# Reading a nanobody interface on DksA

The nanobody studied here covers a mostly helical surface of the RNA polymerase-binding protein DksA from Oceanidesulfovibrio, where hydrophobic side chains lie among charged ones and beside a loop. All structures and binding outcomes described here are computed predictions, not measurements.

Target sequence: MEIDTIRQKLDERFRFVREEEDRLRALRAELQEKLMEPAERGQQEQELSQINSEIENLENESVKLREALARADAGSYGMCSSCGRNIESTRLDAIPWTELCIDCAQAQETGA

Starting nanobody: EVQLVESGGGLVQAGGSLRLSCVASGIDISNDILAWYRQPPGNERDWVATIGGSLTYYADSVKGRFTVSRDNAKNTLYLQMNSLEPEDTATYYCWDDKKNIWGQGTLVTVSS

Folding the sequences together gives this model.
């Protein structure tokens, strides 16, 4: 896969994640503006907590995608940072921000 | 024992639908990146779909026809496959990124 195509794919996913972040932030703002009776505040706080957790997850994904874009620009995308071999194309399809091939990723998870 | 077990495969006519399940035991998959892959007869394993964080991703060949989801209460990953085509014939595998474990696979045969 050409590097320009990879950058385009990563950028498209990054923009999608950013748009979902913005949607959730708008939803959060609308919920926060509501005047609530004391009995309703517990449910409102629970909804806000769920939205905040989702925003945090999306922010984490967005950081990983930005870092992958930087690797594409530097010419190091798709190279395993541990062993230097090319990362399997099917793994990059599933996890486009990965820095590790399957073997090295598994070695880190099992510890040693 | 940590394992993933796929089920739901079978013989189906073109245009039909199937829902695959992947039940995890010995691990909690609710925070993991999970994916479906498929291996057509005589070919290499291809990526189908990923669920990670709050977002889902799909191979172009299945977009709009397949839906990946998970049920954390049942520790189960799903793949809803609609509008099946003969080229969807394959053994379908689920995969957990964090553990780098694969299921044994479930065979889907789509007849014309």
């Amino acid at each position: 896969m050409e590097i320009d195509t990879i950058r385009q794919k990563l950028d498209e996913r990054f923009r999608f994640v950013r748009e979902e972040e913005d949607r959730l932030r708008a939803l959060r703002a609308e919920l926060q503006e509501k005047l609530m009776e004391p009995a309703e505040r517990g449910q409102q706080e629970q909804e806000l907590s769920q939205i905040n957790s989702e925003i945090e997850n999306l922010e984490n994904e967005s950081v990983k995608l930005r870092e992958a874009l930087a690797r594409a620009d530097a010419g190091s995308y798709g190279m395993c940072s541990s062993c230097g071999r090319n990362i399997e194309s099917t793994r990059l399809d599933a996890i486009p921000w990965t820095e590790l091939c399957i073997d090295c990723a598994q070695a880190q998870e099992t510890g040693a | 024992e940590v394992q993933l077990v796929e089920s739901g495969g079978g013989l189906v006519q073109a245009g039909g639908s199937l829902r695959l399940s992947c039940v995890a035991s010995g691990i909690d998959i609710s925070n993991d990146i999970l994916a479906w892959y498929r291996q057509p007869p005589g070919n290499e394993r291809d990526w189908v779909a990923t669920i990670g964080g709050s977002l889902t991703y799909y191979a172009d060949s299945v977009k709009g026809r397949f839906t990946v989801s998970r049920d954390n209460a049942k520790n189960t990953l799903y793949l809803q496959m609609n509008s099946l085509e003969p080229e969807d014939t394959a053994t379908y595998y689920c995969w957990d990124d964090k553990k780098n474990i694969w299921g044994q696979g479930t065979l889907v045969t789509v007849s014309s």

Numbering is sequential along each chain, rather than by an antibody scheme. Target residues are marked as such; all others are the binder's.

Initially, framework Y37 and CDR2's T50 hydrogen-bond to the backbone of target T90 and A94, respectively, while W47 covers target D93 and A94. I33, W95 and D97 gather around target I95. L55 and Y57 meet the helix carrying target R13 and F16. Each trial modifies the reference, meaning the best design so far.

## Trial 1

What happens when G52->Q/G53->F gives two CDR2 glycines side chains?

Prediction: The modelled interface improves, and this becomes the reference. Neither glycine makes a lasting contact, whereas Q52 hydrogen-bonds to target E61 and F53 rests against target N57. Either addition, or both, could explain the gain.

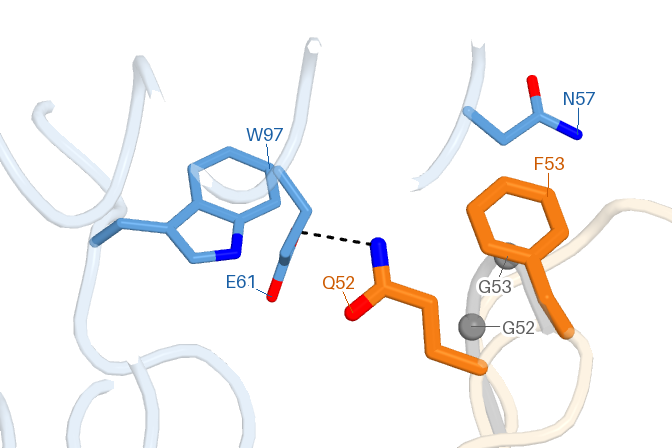
G52->Q/G53->F near target N57, E61 and W97, with old side chains gray, new ones orange and target residues blue. Here and below, any dashes link polar atoms that lie close in one sampled model; the text goes by what most predictions agree on, which may be fewer bonds.

## Trial 2

How does L55->Y fare in CDR2?

Prediction: The variant is expected to be a much weaker binder. Leucine lies against target F16, E20 and L58; tyrosine keeps only F16 of these and reaches target R13. Although F53 and Y57 gain contacts, the larger, more polar ring seems to fit poorly between the helices.

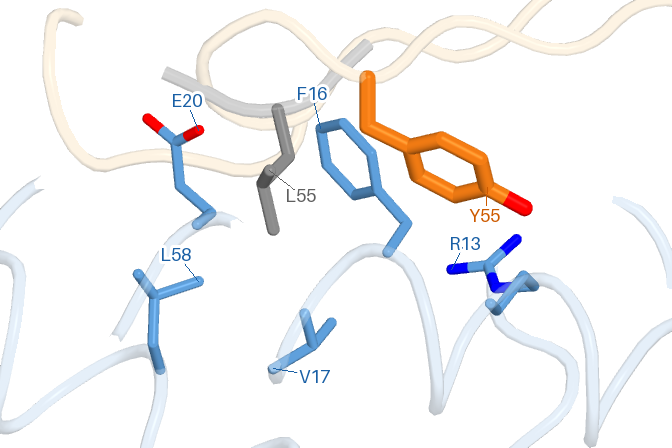
L55->Y among target R13, F16, E20 and L58.

## Trial 3

What does F53->A do?

Prediction: The modelled interface deteriorates. Alanine only grazes target N57, and Q52 loses its hydrogen bond to target E61. The phenyl ring may both supply contact surface and help position CDR2.

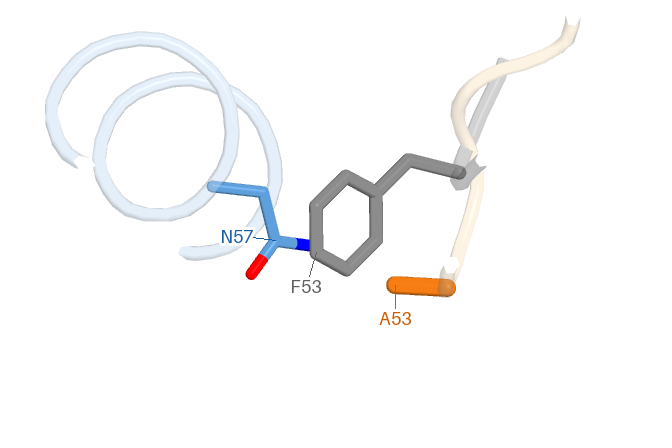
F53->A beside target N57.

## Trial 4

What follows from T50->D/L55->A/N100->S?

Prediction: Much weaker binding is expected, and the nanobody cannot be reliably placed. In the reference, T50 bonds to the backbone of target A94, L55 meets target F16 and L58, and CDR3's N100 touches target I102 and hydrogen-bonds to target Q106. Burying a charge or shrinking the leucine could be costly, but their effects are not separated.

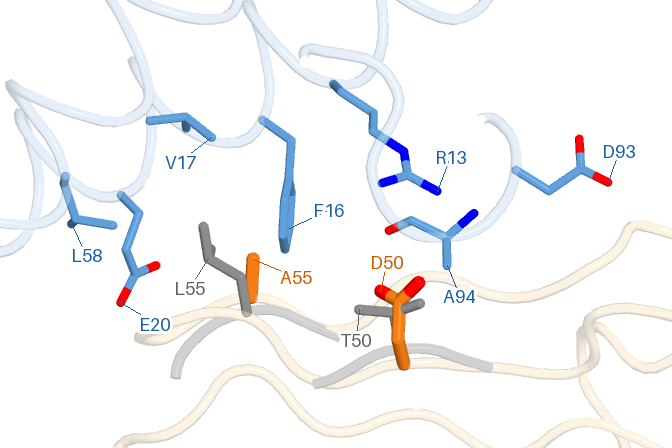
L55->A and T50->D, overlaid on the reference pose, near target F16, L58, D93 and A94.

## Trial 5

How does the design respond to L55->F/N100->K?

Prediction: Its modelled interface deteriorates sharply, leaving no dependable binding arrangement. Phenylalanine may crowd leucine's place by target F16 and L58, while lysine brings length and charge toward target I102 and Q106. Either could be responsible.

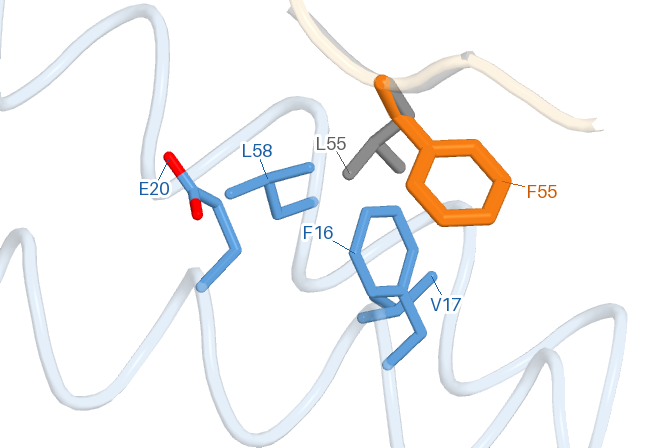
L55->F, overlaid on the reference pose, near target F16, V17, E20 and L58.

## Trial 6

What is the effect of D32->N in CDR1?

Prediction: This is expected to be a stronger binder, and N32 joins the reference. The substitution removes a negative charge, but neither residue consistently touches DksA, and N100 loses its hydrogen bond to target Q106. The contacts do not explain the gain.

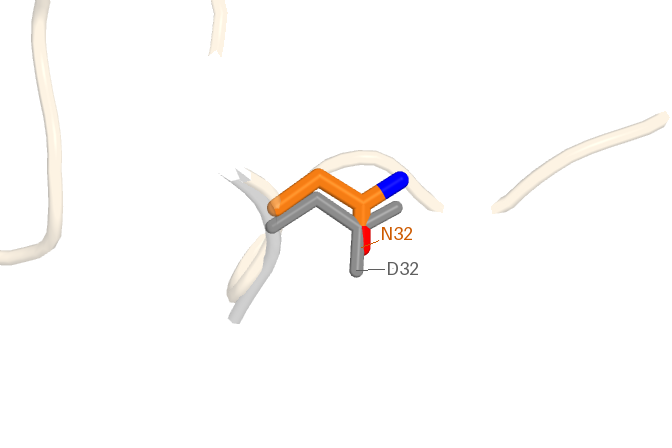
D32->N, with no target residue near enough to draw.

## Trial 7

What comes of A35->W/N100->F, in CDR1 and CDR3?

Prediction: The modelled interface deteriorates greatly, with no trustworthy placement. A35 just reaches target A94, so tryptophan may lack room. Phenylalanine also adds bulk where N100 meets target I102 and Q106, leaving the cause uncertain.

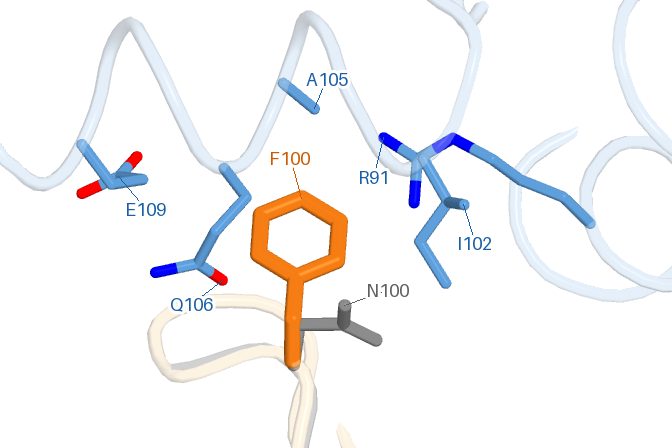
N100->F, overlaid on the reference pose, near target R91, I102, Q106 and E109.

## Trial 8

How does F53->L compare with the reference?

Prediction: A weaker binder is expected. Both side chains contact target N57, so no lost partner explains the result. A flat ring may lie against that residue's amide better than a branched chain does.

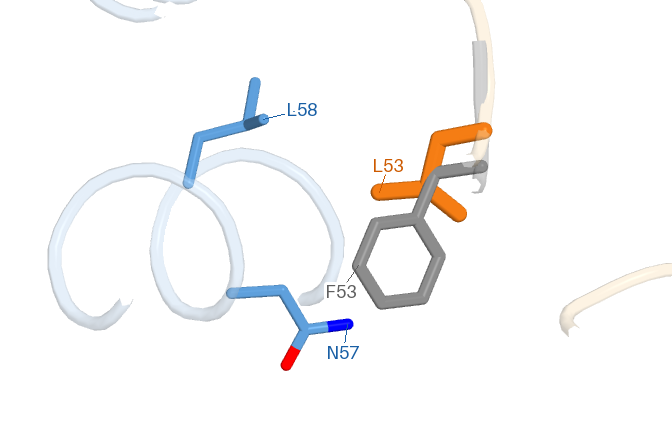
F53->L beside target N57 and L58.

## Trial 9

What does Y57->F/K98->S/N100->D do across CDR2 and CDR3?

Prediction: The modelled interface deteriorates markedly. Position 57 keeps target R13 but loses target F16, and positions 98 and 100 both lose touch with target Q106. The hydrogen bonds from T50 and Q52 also disappear, suggesting that the combination unsettles CDR2.

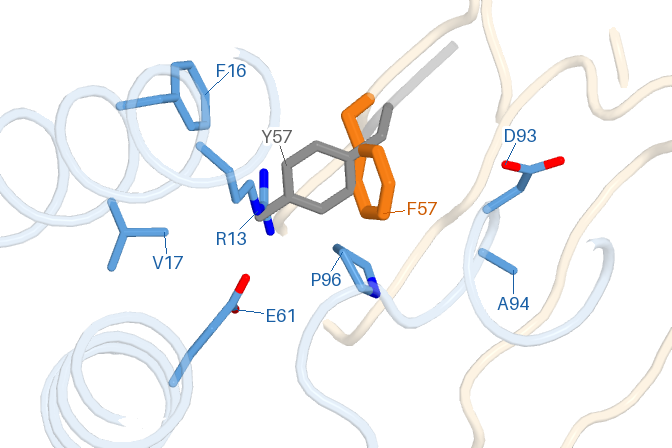
Y57->F near target R13, F16, E61 and A94.

## Trial 10

Where does F53->S/K98->L leave the design?

Prediction: It is expected to be a far weaker binder. L98 meets target E109 more fully than lysine does, and K99 gains a salt bridge to that glutamate. However, S53 only skims target E54 and N57, and Y57 loses target F16. The CDR2 losses plausibly outweigh the CDR3 gains.

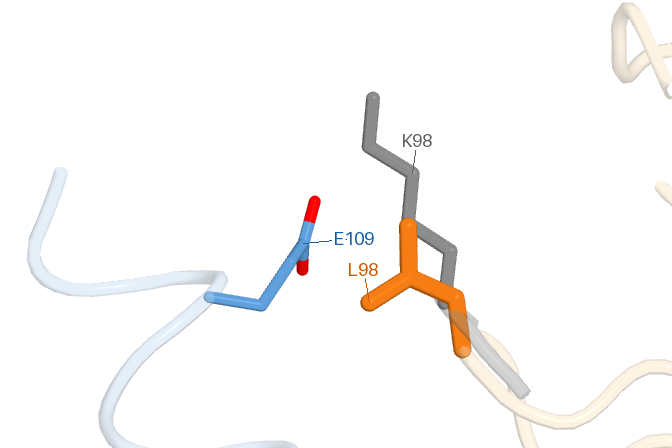
K98->L beside target E109.

## Trial 11

What happens with Y57->A alone?

Prediction: The modelled interface deteriorates severely. Tyrosine lies against target R13 and F16, whereas the alanine variant has no reliable placement. An aromatic ring suits both arginine and phenylalanine neighbours, so Y57 probably serves as an anchor.

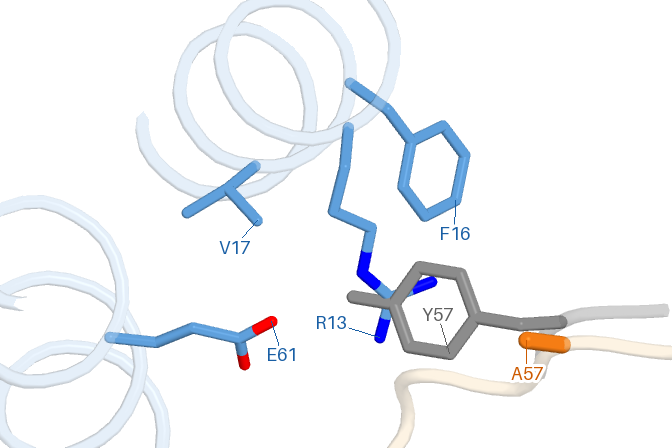
Y57->A near target R13, F16, V17 and E61.

## Trial 12

How does F53->V/L55->A/N100->L fare?

Prediction: Binding is expected to be much weaker, and the complex is too uncertain to assign contacts. Smaller side chains probably cover less of target N57 and the patch around target F16, V17 and L58. Replacing the polar N100 beside target Q106 may also contribute.

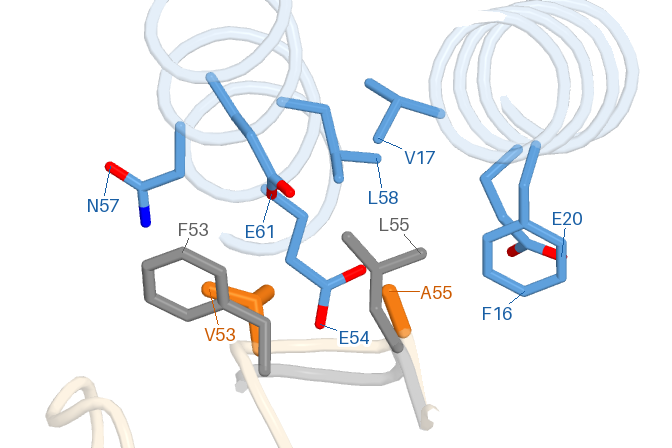
L55->A and F53->V near target F16, V17, N57 and L58.

## Trial 13

What does N100->D do by itself?

Prediction: The modelled interface is essentially unchanged in quality, and the reference stays. Similarly sized aspartate keeps the contacts with target I102 and Q106, although Q52 loses its bond to target E61. This substitution alone therefore seems unlikely to explain trial 9.

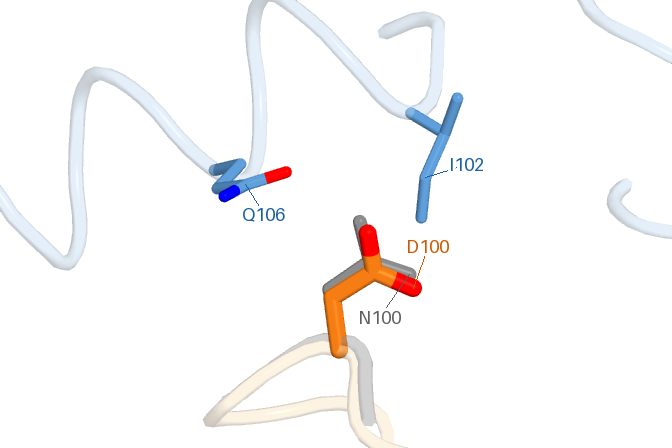
N100->D beside target I102 and Q106.

## Trial 14

What results from Y57->F/D97->N?

Prediction: A much weaker binder is expected. F57 still meets target R13 and F16, and N97 in CDR3 still meets target I95, but the salt bridge from D97 to target R91 is gone. The missing charge, the missing tyrosine hydroxyl or both could matter.

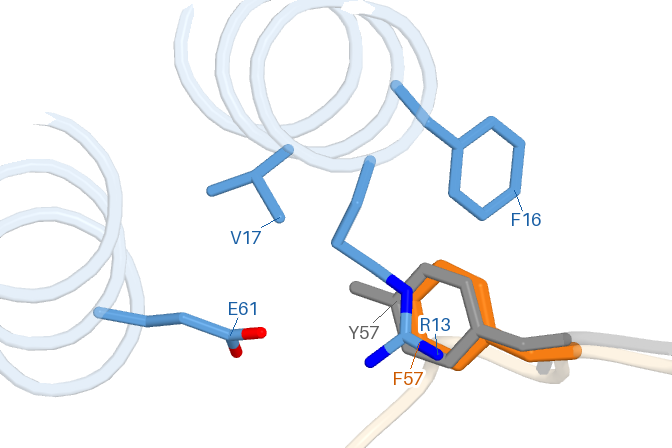
Y57->F near target R13, F16, V17 and E61.

## Trial 15

How does Q52->T/K98->S affect the design?

Prediction: The modelled interface deteriorates. Threonine preserves the hydrogen bond to target E61 and adds contact with target W97. Meanwhile, S98 gives up lysine's light touch on target Q106, and N100 loses target I102. The cost may lie in CDR3, though neither substitution is tested alone.

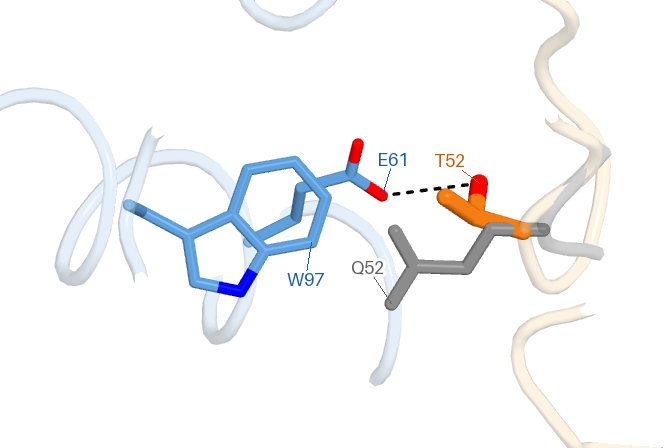
Q52->T beside target E61 and W97.

## Trial 16

What happens when CDR2 receives F53->D/L55->Y/Y57->E?

Prediction: The result is expected to be a far weaker binder. Neither acidic residue holds a contact, Y55 trades target V17, E20 and L58 for target R13, and Q52 switches its bond from target E61 to that arginine. Carboxylates probably suit this partly hydrophobic, glutamate-rich surface poorly.

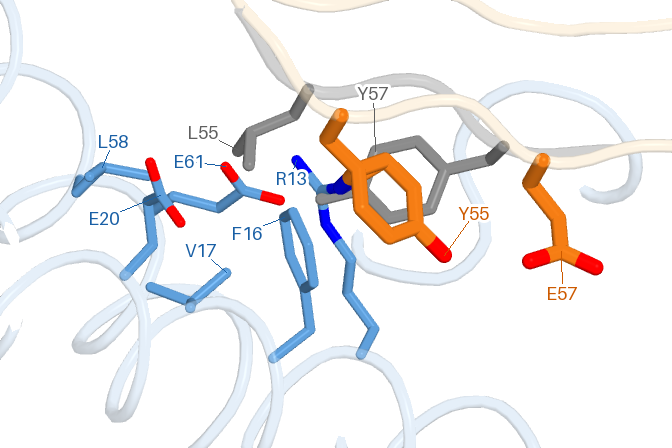
L55->Y and Y57->E near target R13, F16, E20, L58 and E61.

## Trial 17

What happens when CDR3 receives D97->Y/K98->M/N100->D?

Prediction: The modelled interface improves, and all three substitutions enter the reference. Y97 gives up the salt bridge but lies against target R91 and I95, with a backbone hydrogen bond to that arginine and another hydrogen bond to target T98. M98 makes only glancing contacts, D100 keeps target I102, and W95 shifts from target I95 to target R91. Tyrosine's broader contact is a plausible cause, though it is not isolated.

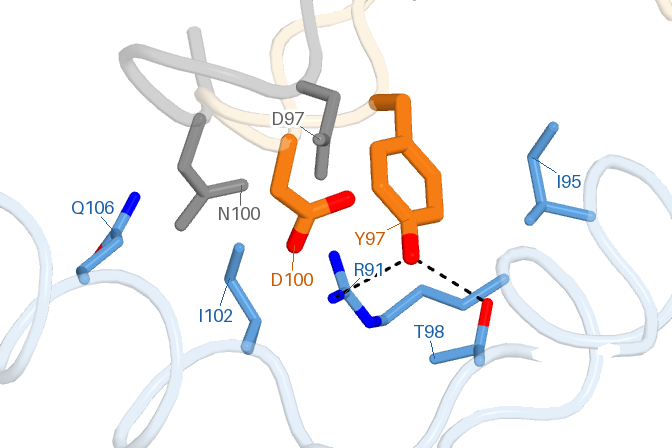
D97->Y and N100->D near target R91, I95, T98, I102 and Q106.

## What does this target want from a binder?

The best design overall comes from trial 17: EVQLVESGGGLVQAGGSLRLSCVASGIDISNNILAWYRQPPGNERDWVATIQFSLTYYADSVKGRFTVSRDNAKNTLYLQMNSLEPEDTATYYCWDYMKDIWGQGTLVTVSS

It carries D32->N/G52->Q/G53->F/D97->Y/K98->M/N100->D and is expected to be a much stronger binder than the starting nanobody, with moderate confidence in its modelled interface.

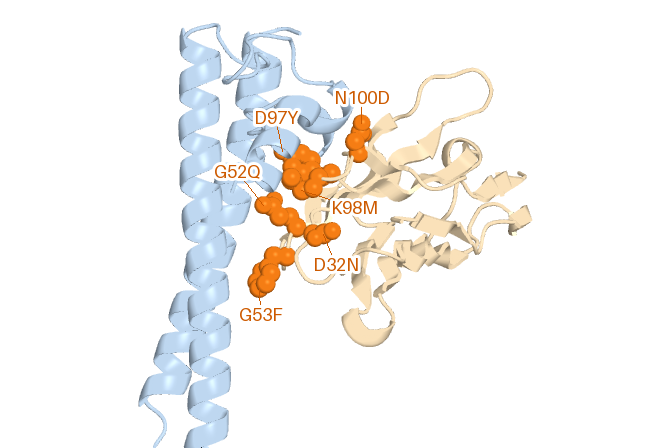
The final complex, with DksA pale blue, the nanobody pale orange and side chains that differ from the start as orange spheres.

The predictions favor a binder that holds two patches. On the helices bearing target F16 and L58, they favor a medium-sized aliphatic residue, leucine, at 55 and tyrosine at 57. Alongside these come Q52, a hydrogen-bond donor for target E61, and aromatic F53, which outperforms alanine and leucine even though its contact with target N57 is not evident in the final complex.

Around target T90 to T98, the favored design retains hydrophobic I33, W47 and W95, plus the hydroxyl-bearing Y37 and T50, which bond to the target backbone. None of these is varied alone. Tyrosine at 97, accompanied by M98 and D100, is preferred to the original salt-bridging arrangement. Neutral N32 also helps, for unclear reasons.

The predictions argue against shrinking 53 or 57 and against tyrosine at 55. More tentatively, since the evidence comes from combined substitutions, they also disfavor alanine or phenylalanine at 55, phenylalanine at 57, acidic residues at 50, 53 or 57, and added bulk at 35 or 100.